# Reading a Nanobody Interface on AlpA

The target is AlpA, a phage transcriptional regulator from Pseudomonadota; the sequence shown may be one domain of it.

Target sequence: MHVVHSARPVVPRDRLLRLSDVEAATGCKKSTIYKLMKEGKFPACVRITSRMVAWPETAVLTWVQARIQGQQVA

Starting nanobody, numbered sequentially along the chain: EVQLVESGGGLVQPGGSLRLSCAASGYTLDDYAVGWYRQAPGKGREFVAAINYKGTTLYADSVKGRFTISRDNSKNTVYLQMNSLRAEDTAVYYCAAYNFSYGDETYWGQGTQVTVSS

Modelled complex:
């Protein structure tokens, strides 16, 4: 499964994560992920096929890192 | 209170194996994802592997096929089995526990040194 042109800049090493991968990375349930996306508080997904979406790995891990560091600092 | 403690680090030859442990006290890991991150000297922190509450895993490409993350909720511990170690795996390894469905709380361990050297 490959990204054809879902992202703006070149992302040669940025793989796409499926929902289960995002659940693994964030610890969130599916419903929480979609709620956060609806609220603009989580990276947008990209469409792989008419029925499948995925998330850029860099975006998801950056989101996780920002929350981890913010919580640790606070 | 709530603590994570990493163990299992050490000095190993290239091609060798180590098993890291991340044990929690003061809370259970049952509802948490646990991630392993590593930081080599002079470099930024790098994602290694994660496992969520359902046992779903994610690996960085650089370790896929060599590292295996697992959890044992009866022991409140997450493991990282590291096989076929290379010099570039040398780093301090940290575990973190979090579930961003429950809030923004993140718990970190103190880190354990892994050195791969001939």
């Amino acid at each position: 499964m490959h990204v054809v042109h879902s992202a703006r800049p070149v992302v040669p090493r940025d793989r796409l994560l499926r929902l289960s991968d995002v659940e693994a990375a964030t610890g969130c349930k599916k419903s929480t992920i979609y709620k956060l996306m609806k609220e603009g508080k989580f990276p947008a997904c990209v469409r792989i096929t008419s029925r499948m979406v995925a998330w850029p790995e860099t975006a998801v891990l950056t989101w996780v890192q920002a929350r981890i560091q913010g919580q640790q600092v606070a | 209170e709530v603590q994570l403690v990493e163990s299992g680090g050490g000095l190993v030859q290239p091609g060798g194996s180590l098993r890291l442990s991340c044990a929690a006290s003061g809370y259970t890991l049952d509802d948490y994802a646990v991630g392993w991150y590593r930081q080599a000297p002079g470099k930024g922190r790098e994602f290694v592997a994660a496992i969520n509450y359902k046992g779903t895993t994610l690996y960085a490409d650089s370790v896929k096929g060599r590292f295996t993350i697992s959890r044992d909720n009866s022991k409140n511990t997450v493991y990282l089995q590291m096989n076929s170690l290379r010099a570039e795996d040398t780093a301090v390894y940290y575990c973190a526990a979090y579930n961003f469905s429950y809030g923004d709380e993140t718990y970190w361990g103190q880190g354990t040194q892994v050195t791969v050297s001939s």

Structures and binding outcomes alike are computed from modeled complexes of target and binder, not measured.

## 1. S101G

The first step replaces S101, in the binder's CDR3, with glycine. Variant S101G is predicted to be affinity-preserving, so the best design so far remains the starting one.

The serine side chain hydrogen-bonds to the backbone of the target's K29 and to the side chain of T32, and it also rests against T32. Glycine has no side chain to do any of this and only grazes C28 and T32. Elsewhere, binder N52 loses its hydrogen bond to the backbone of E23, while L58 gains packing on A25. The even result suggests that the serine's small polar contacts contribute little here.

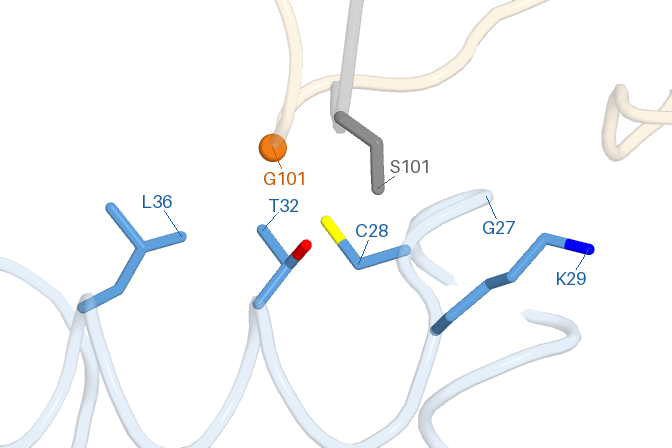
S101G beside target residues G27, C28, K29, T32 and L36, with the old side chain in gray, the new one in orange and the target in blue. Throughout, dashed lines are the polar contacts of just the one model drawn; the description keeps to bonds found in a majority of the models.

## 2. Y53W

This step replaces Y53, in CDR2, with tryptophan. The predicted consequence of Y53W is preserved binding, and the starting design is kept.

Y53 lies against the target's K29, and W53 does the same. Both are large aromatic residues that can cover the long side chain of a lysine, so one plausibly stands in for the other. The N52 hydrogen bond to the backbone of E23 is lost in this model too, and L58 again gains packing on A25.

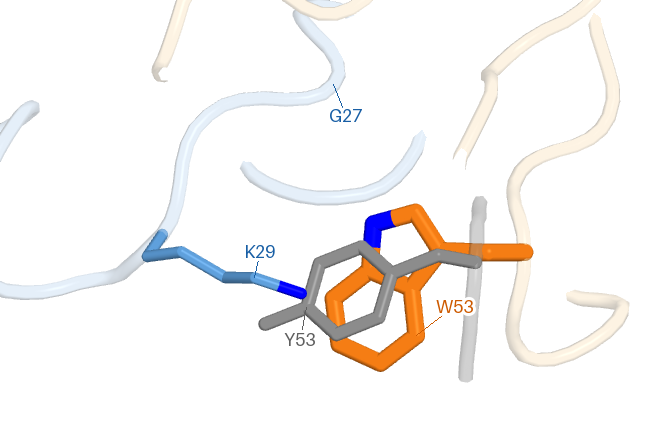
Y53W beside target residues G27 and K29.

## 3. D104A

Here D104, in CDR3, becomes alanine. The D104A variant is predicted to be no different from the best design so far in binding, and it is not carried forward.

D104 forms a salt bridge with the target's R67. Alanine carries no charge and makes no lasting contact with the target. An acid facing an arginine looks valuable on paper, yet its removal costs nothing in the prediction. One possible reason is that both charged groups are well served by water when apart, so pairing them gains little.

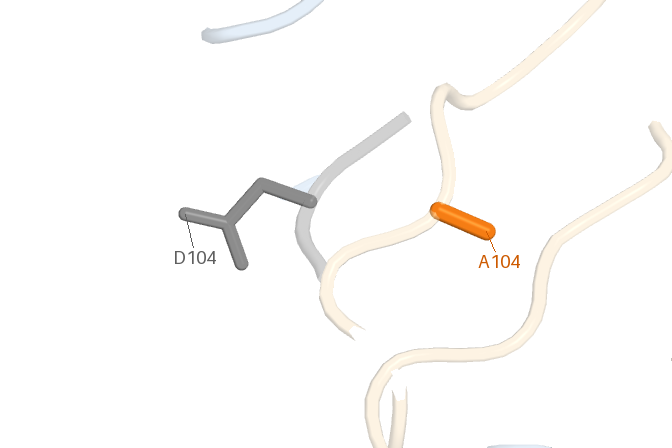
D104A, with the earlier binder laid onto the new pose; no target residue is close enough to be drawn.

## 4. T106S

The replacement is T106, late in CDR3, by serine. T106S likely favors complex formation, with a large predicted gain, and it becomes the best design so far.

T106 packs on the target's I68 and Q71; S106 keeps I68 but gives up the packing on Q71. The model also loses the contact of binder F100 with T26 and those of S101 with T32. Serine is threonine without a methyl group, so the loop may settle more easily around the smaller residue. That is only a guess: the listed contacts shrink, and they do not explain so large a gain.

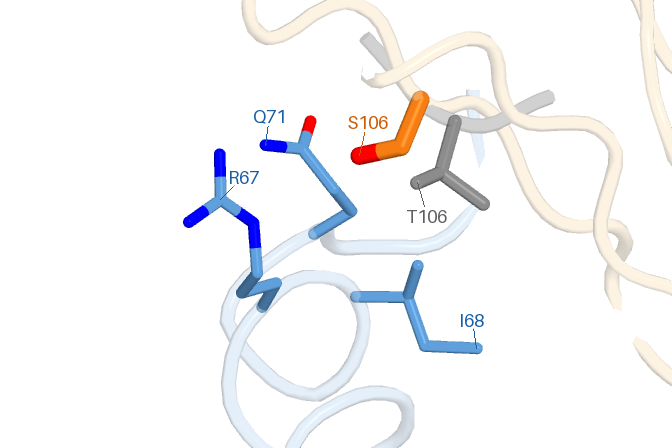
T106S beside target residues R67, I68 and Q71.

## 5. T57I/Y98F

Two replacements arrive together: T57I in CDR2 and Y98F in CDR3. Introduced into the best design so far, T57I/Y98F produces a large predicted loss in binding to the target, and S106 is carried on without them.

T57 merely grazes the target's A24, and I57 does little more, brushing D21 and A24. Y98 is far more engaged: its side chain hydrogen-bonds to the backbone of A25 and packs on T26, V64 and I68. F98 lacks the hydroxyl, so that hydrogen bond goes, and its packing shifts to A25, T26 and G27. Binder S106 also loses I68. The missing hydroxyl is a reasonable suspect, but the pair was tried as one, so the blame cannot be assigned.

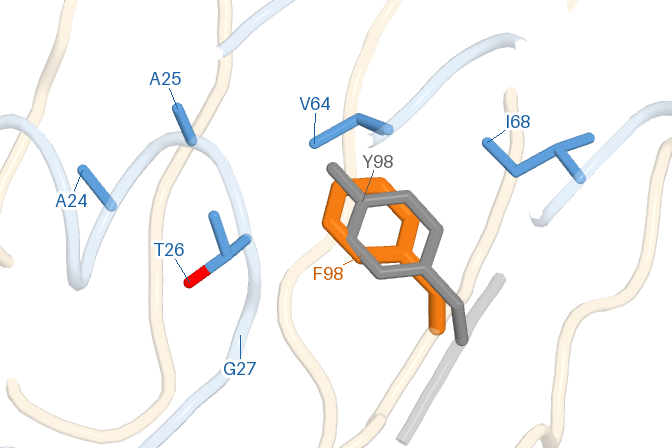
Y98F beside target residues A24, A25, T26, G27, V64 and I68.

## 6. F100Q

F100, in CDR3, is replaced by glutamine. The comment attached to F100Q is that it seems to hurt binding badly, as predicted, and the best design so far is unchanged.

F100 is an aromatic side chain set among the target's C28, W63, R67 and I68. For Q100 the model settles on no reliable placement, so its new contacts cannot be read. The likely reason is polarity: glutamine cannot offer W63 and I68 the broad apolar face that phenylalanine does, and its amide prefers partners that can hydrogen-bond.

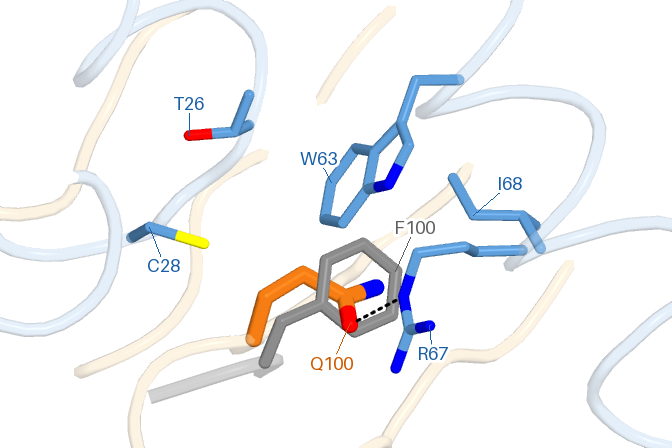
F100Q beside target residues T26, C28, W63, R67 and I68.

## 7. Y53W

The tyrosine-to-tryptophan replacement at CDR2 position 53 returns, now alongside S106. Variant Y53W is predicted to be affinity-lowering this time, and Y53 stays.

The contacts say little about why. Y53 packs on the target's K29 before the change, and W53 packs on K29 after it, with no other gain or loss. In the starting design the same replacement was neutral. Across both tests, the larger aromatic ring finds no additional partner, and the difference between the two outcomes remains unexplained.

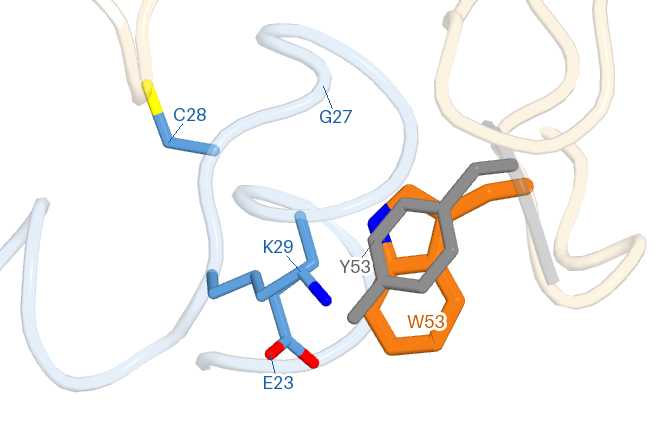
Y53W beside target residues E23, G27, C28 and K29.

## 8. S101D

S101, in CDR3, is replaced by aspartate. The predicted consequence of S101D is strengthened binding, a plain gain, and D101 joins S106 in the best design so far.

In this background S101 only skims the target's G27, C28, K29 and T32. D101 does much more: it packs on C28 and K29, hydrogen-bonds to the backbone of K29 and to T32, and forms a salt bridge with K29. A negative charge next to a lysine is a natural match, and this probably accounts for the gain. Glycine at this position, tried earlier, was neutral, which fits a serine that was contributing little.

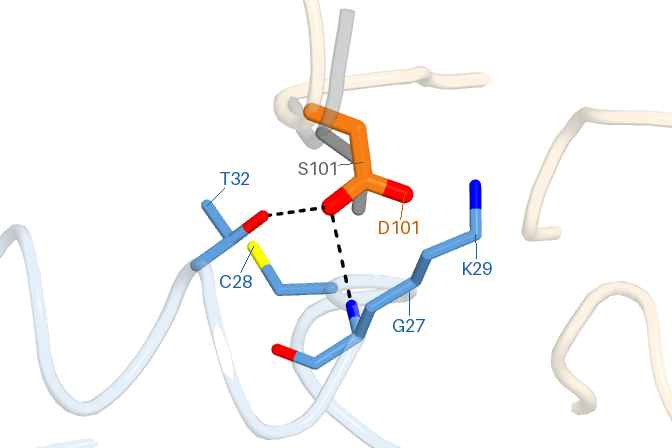
S101D beside target residues G27, C28, K29 and T32.

## 9. D104I

D104, in CDR3, is replaced by isoleucine. The D104I variant is predicted to be a weaker binder than the best design so far, so D104 is retained.

The salt bridge between D104 and the target's R67 disappears, and I104 only brushes R67. Binder L58 gains packing on A25, without rescuing the result. Losing the salt bridge may not be the whole story, since alanine lost it too, in the starting design, at no predicted cost. Isoleucine adds a greasy side chain that finds no apolar partner here, which may be what counts against it.

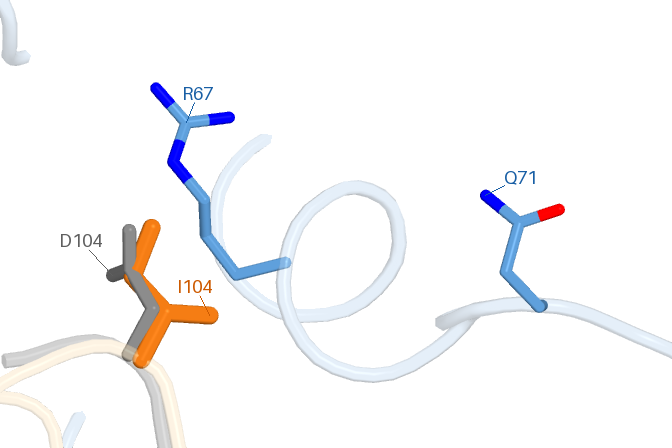
D104I beside target residues R67 and Q71.

## 10. G103D

The neighboring CDR3 residue, G103, becomes aspartate. G103D likely leaves complex formation unaffected, by prediction, and is not carried forward.

G103 lies at the edge of the interface, just touching the target's R67, and D103 does no more. An acid near an arginine might be expected to help, but the model shows no salt bridge. A charge that makes no firm contact has little to offer, which fits the level outcome.

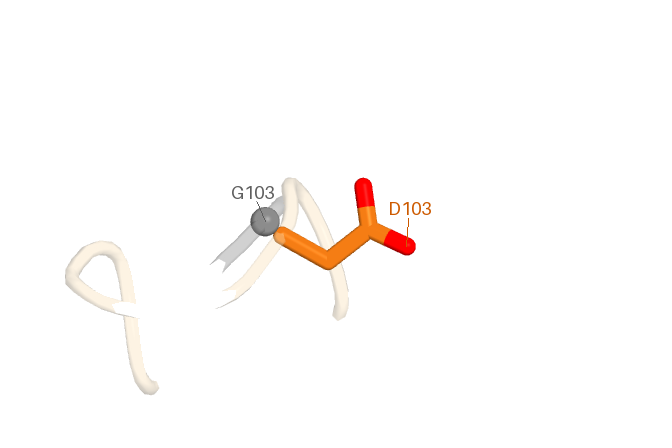
G103D; no target residue is close enough to be drawn.

## 11. T56E/G103D

G103D is tried again, now joined by T56E in CDR2. Introduced into the best design so far, T56E/G103D produces no net change in predicted binding to the target, and neither replacement is kept.

T56 packs on the target's S20 and A24. E56 holds on to A24 but loses S20, and it places its negative charge near that of E23. D103 makes no lasting contact. Binder F100 gains packing on V64, which may offset some of the mild repulsion at position 56, though the pair does not reveal separate contributions.

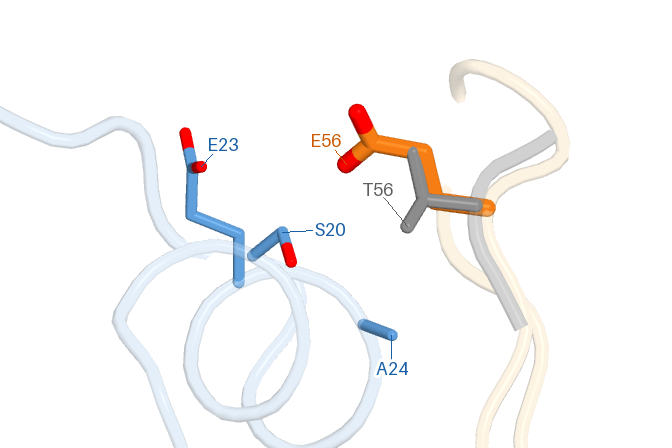
T56E beside target residues S20, E23 and A24.

## 12. N52M/F100S

N52M in CDR2 is paired with F100S in CDR3. The comment attached to N52M/F100S is that it seems to hurt binding, with a large predicted loss, and both original residues stay.

The side chain of N52 hydrogen-bonds to the backbone of the target's E23 and packs on E23 and A24. F100 packs on W63 and R67. Neither M52 nor S100 is placed reliably in the model. Methionine cannot replace asparagine's hydrogen bond, and serine is too small and polar to fill an aromatic ring's place. Either change could be costly, and the pair does not separate them.

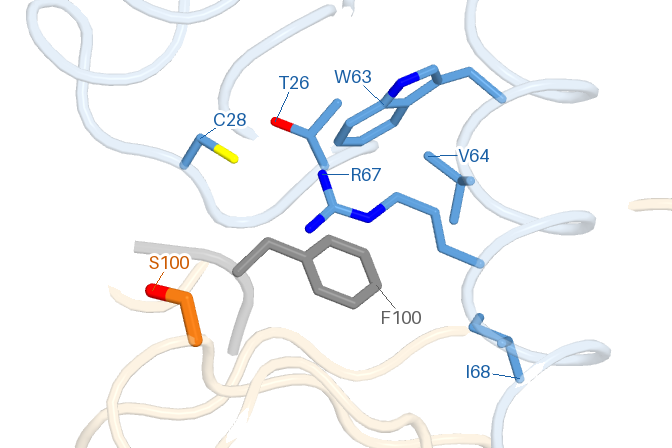
F100S, laid onto the earlier design's pose, beside target residues T26, C28, W63, V64, R67 and I68.

## 13. Y98S

Y98, in CDR3, is replaced by serine, this time alone. Variant Y98S is predicted to be strongly affinity-lowering, and Y98 stays in the best design so far.

Y98 both hydrogen-bonds to the backbone of the target's A25 and packs on T26, V64 and I68. Serine keeps a hydroxyl but loses the ring that carries it, and S98 has no dependable placement in the model. The simplest inference is that a hydroxyl without the aromatic bulk is not enough at this position.

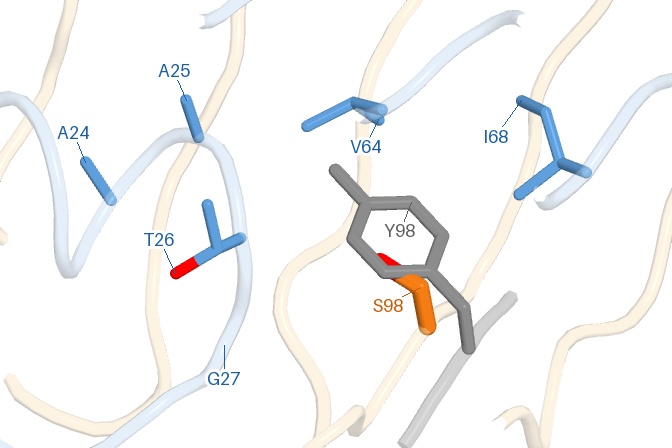
Y98S beside target residues A24, A25, T26, G27, V64 and I68.

## 14. A33V/S106Y

A33V in CDR1 is combined with S106Y in CDR3. The predicted consequence of A33V/S106Y is weakened binding, so A33 and S106 are retained.

V33 grazes more of the target than A33 did, from E23 to G27, but never firmly. Y106 adds visible contacts: it packs on R67, I68 and G70, and hydrogen-bonds to the backbone of G70. Meanwhile binder N52 loses packing on E23, and Y53 loses K29. New contacts at one end may therefore be paid for at the other, perhaps because the larger side chains shift the binder. Which replacement is responsible stays open.

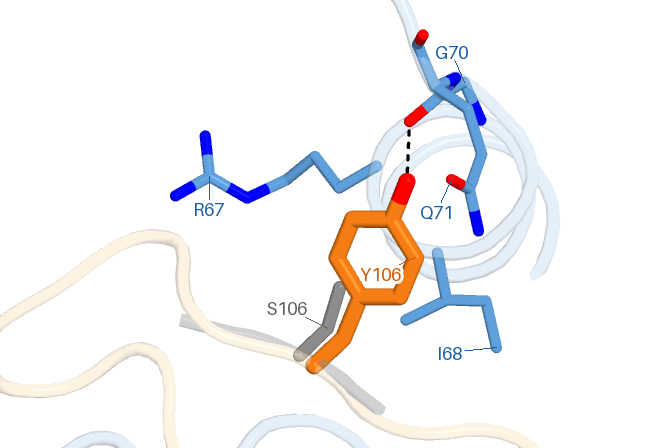
S106Y beside target residues R67, I68, G70 and Q71.

## 15. T56E

T56E in CDR2 is now tested by itself. The T56E variant is predicted to be no different from the best design so far in binding, and T56 is kept.

As in the earlier pair, E56 packs on the target's A24, gives up S20 and sits near the like charge of E23. Binder D61 also loses its packing on R15. The level outcome suggests that this position tolerates a longer, charged side chain, but that an acid beside E23 brings no advantage.

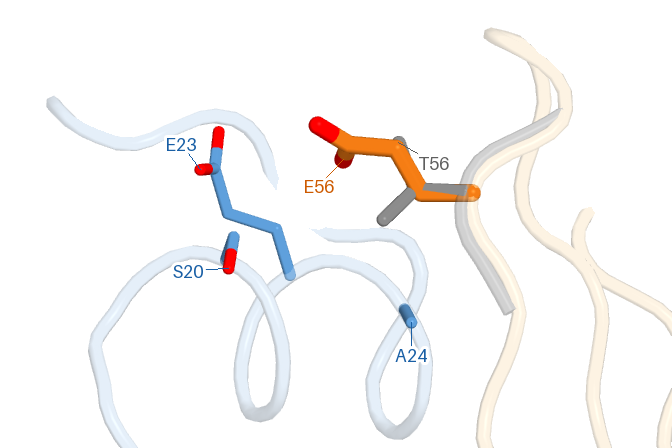
T56E beside target residues S20, E23 and A24.

## 16. G103D/D104I

Two CDR3 replacements already seen singly are now combined: G103D and D104I. Together, G103D/D104I likely favors complex formation, with a plain predicted gain, and the pair enters the best design so far.

The salt bridge from D104 to the target's R67 is gone. In its place, the backbone of I104 hydrogen-bonds to Q71, D103 brushes Q71, and binder F100 gains packing on V64. In this same background G103D alone was neutral and D104I alone was worse, so the benefit belongs to the combination. Perhaps the two changes together let the loop adopt a shape that neither reaches alone.

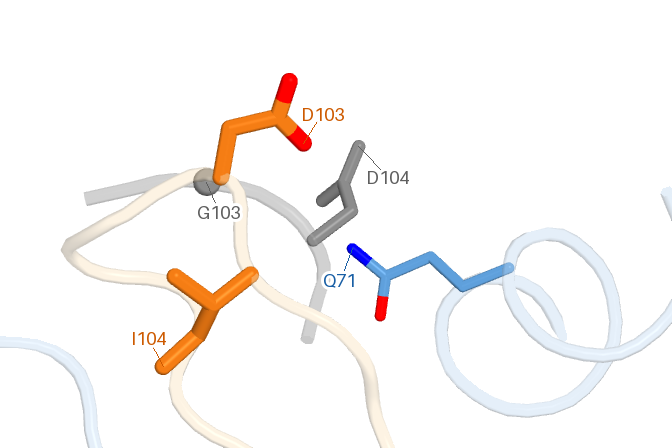
G103D/D104I, with the earlier binder laid onto the new pose, beside target residue Q71.

## 17. L58V/E105Q

The last step joins L58V in CDR2 with E105Q in CDR3. Introduced into the best design so far, L58V/E105Q produces a predicted loss in binding to the target, and neither is adopted.

L58 packs on the target's L17 and D21. The shorter V58 keeps D21 and picks up A24 and A25, but loses L17. Position 105 only skims Q71 before and after. Losing a leucine-to-leucine contact is a plausible cause, though E105Q came along and cannot be excluded.

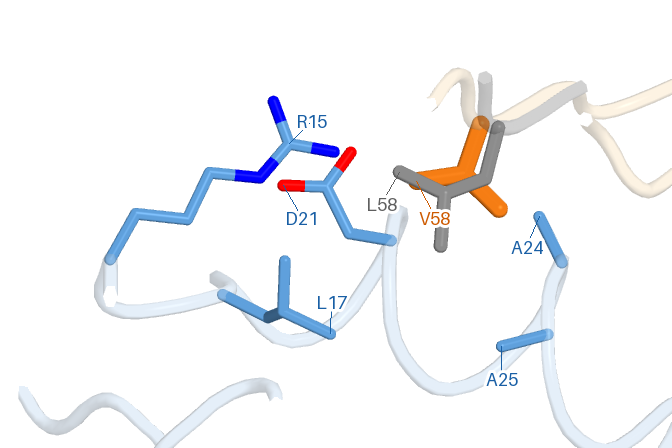
L58V beside target residues R15, L17, D21, A24 and A25.

## The final design

The overall best design carries S101D, G103D, D104I and T106S, and is predicted to bind far better than the starting nanobody.

Final sequence: EVQLVESGGGLVQPGGSLRLSCAASGYTLDDYAVGWYRQAPGKGREFVAAINYKGTTLYADSVKGRFTISRDNSKNTVYLQMNSLRAEDTAVYYCAAYNFDYDIESYWGQGTQVTVSS

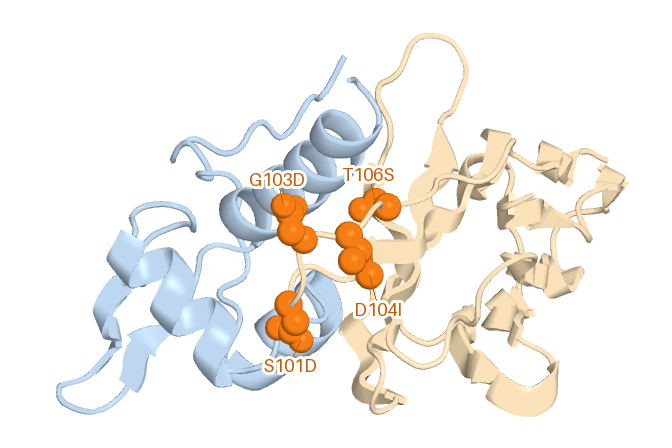
The whole final complex, with the target in pale blue, the binder in pale orange and the side chains that differ from the start as orange spheres.

## What this target wants from a binder

The predictions favor aromatic anchors in CDR3. At position 100, phenylalanine covers the target's W63, V64 and R67, and glutamine alone is very costly. At position 98, tyrosine supplies both a ring and a hydroxyl; serine alone fails badly, and phenylalanine does so in company with T57I.

Near K29, an acid at position 101 is favored over serine. In the final model D101 still packs on K29 and hydrogen-bonds to its backbone, though the salt bridge is no longer seen. Position 106 favors small serine over threonine, and tyrosine there lost ground alongside A33V. Isoleucine at 104 is favored only with aspartate at 103.

In CDR2, N52 reaches the backbone of E23 and L58 covers L17. Both look worth keeping, but each was changed only as part of a pair. Position 56 is tolerant, and tryptophan at 53 never helps. D61, paired with R15, was not tested.

The predictions advise against polar or small replacements for the CDR3 aromatics, against counting on every salt bridge, and against judging a replacement by its contact list alone.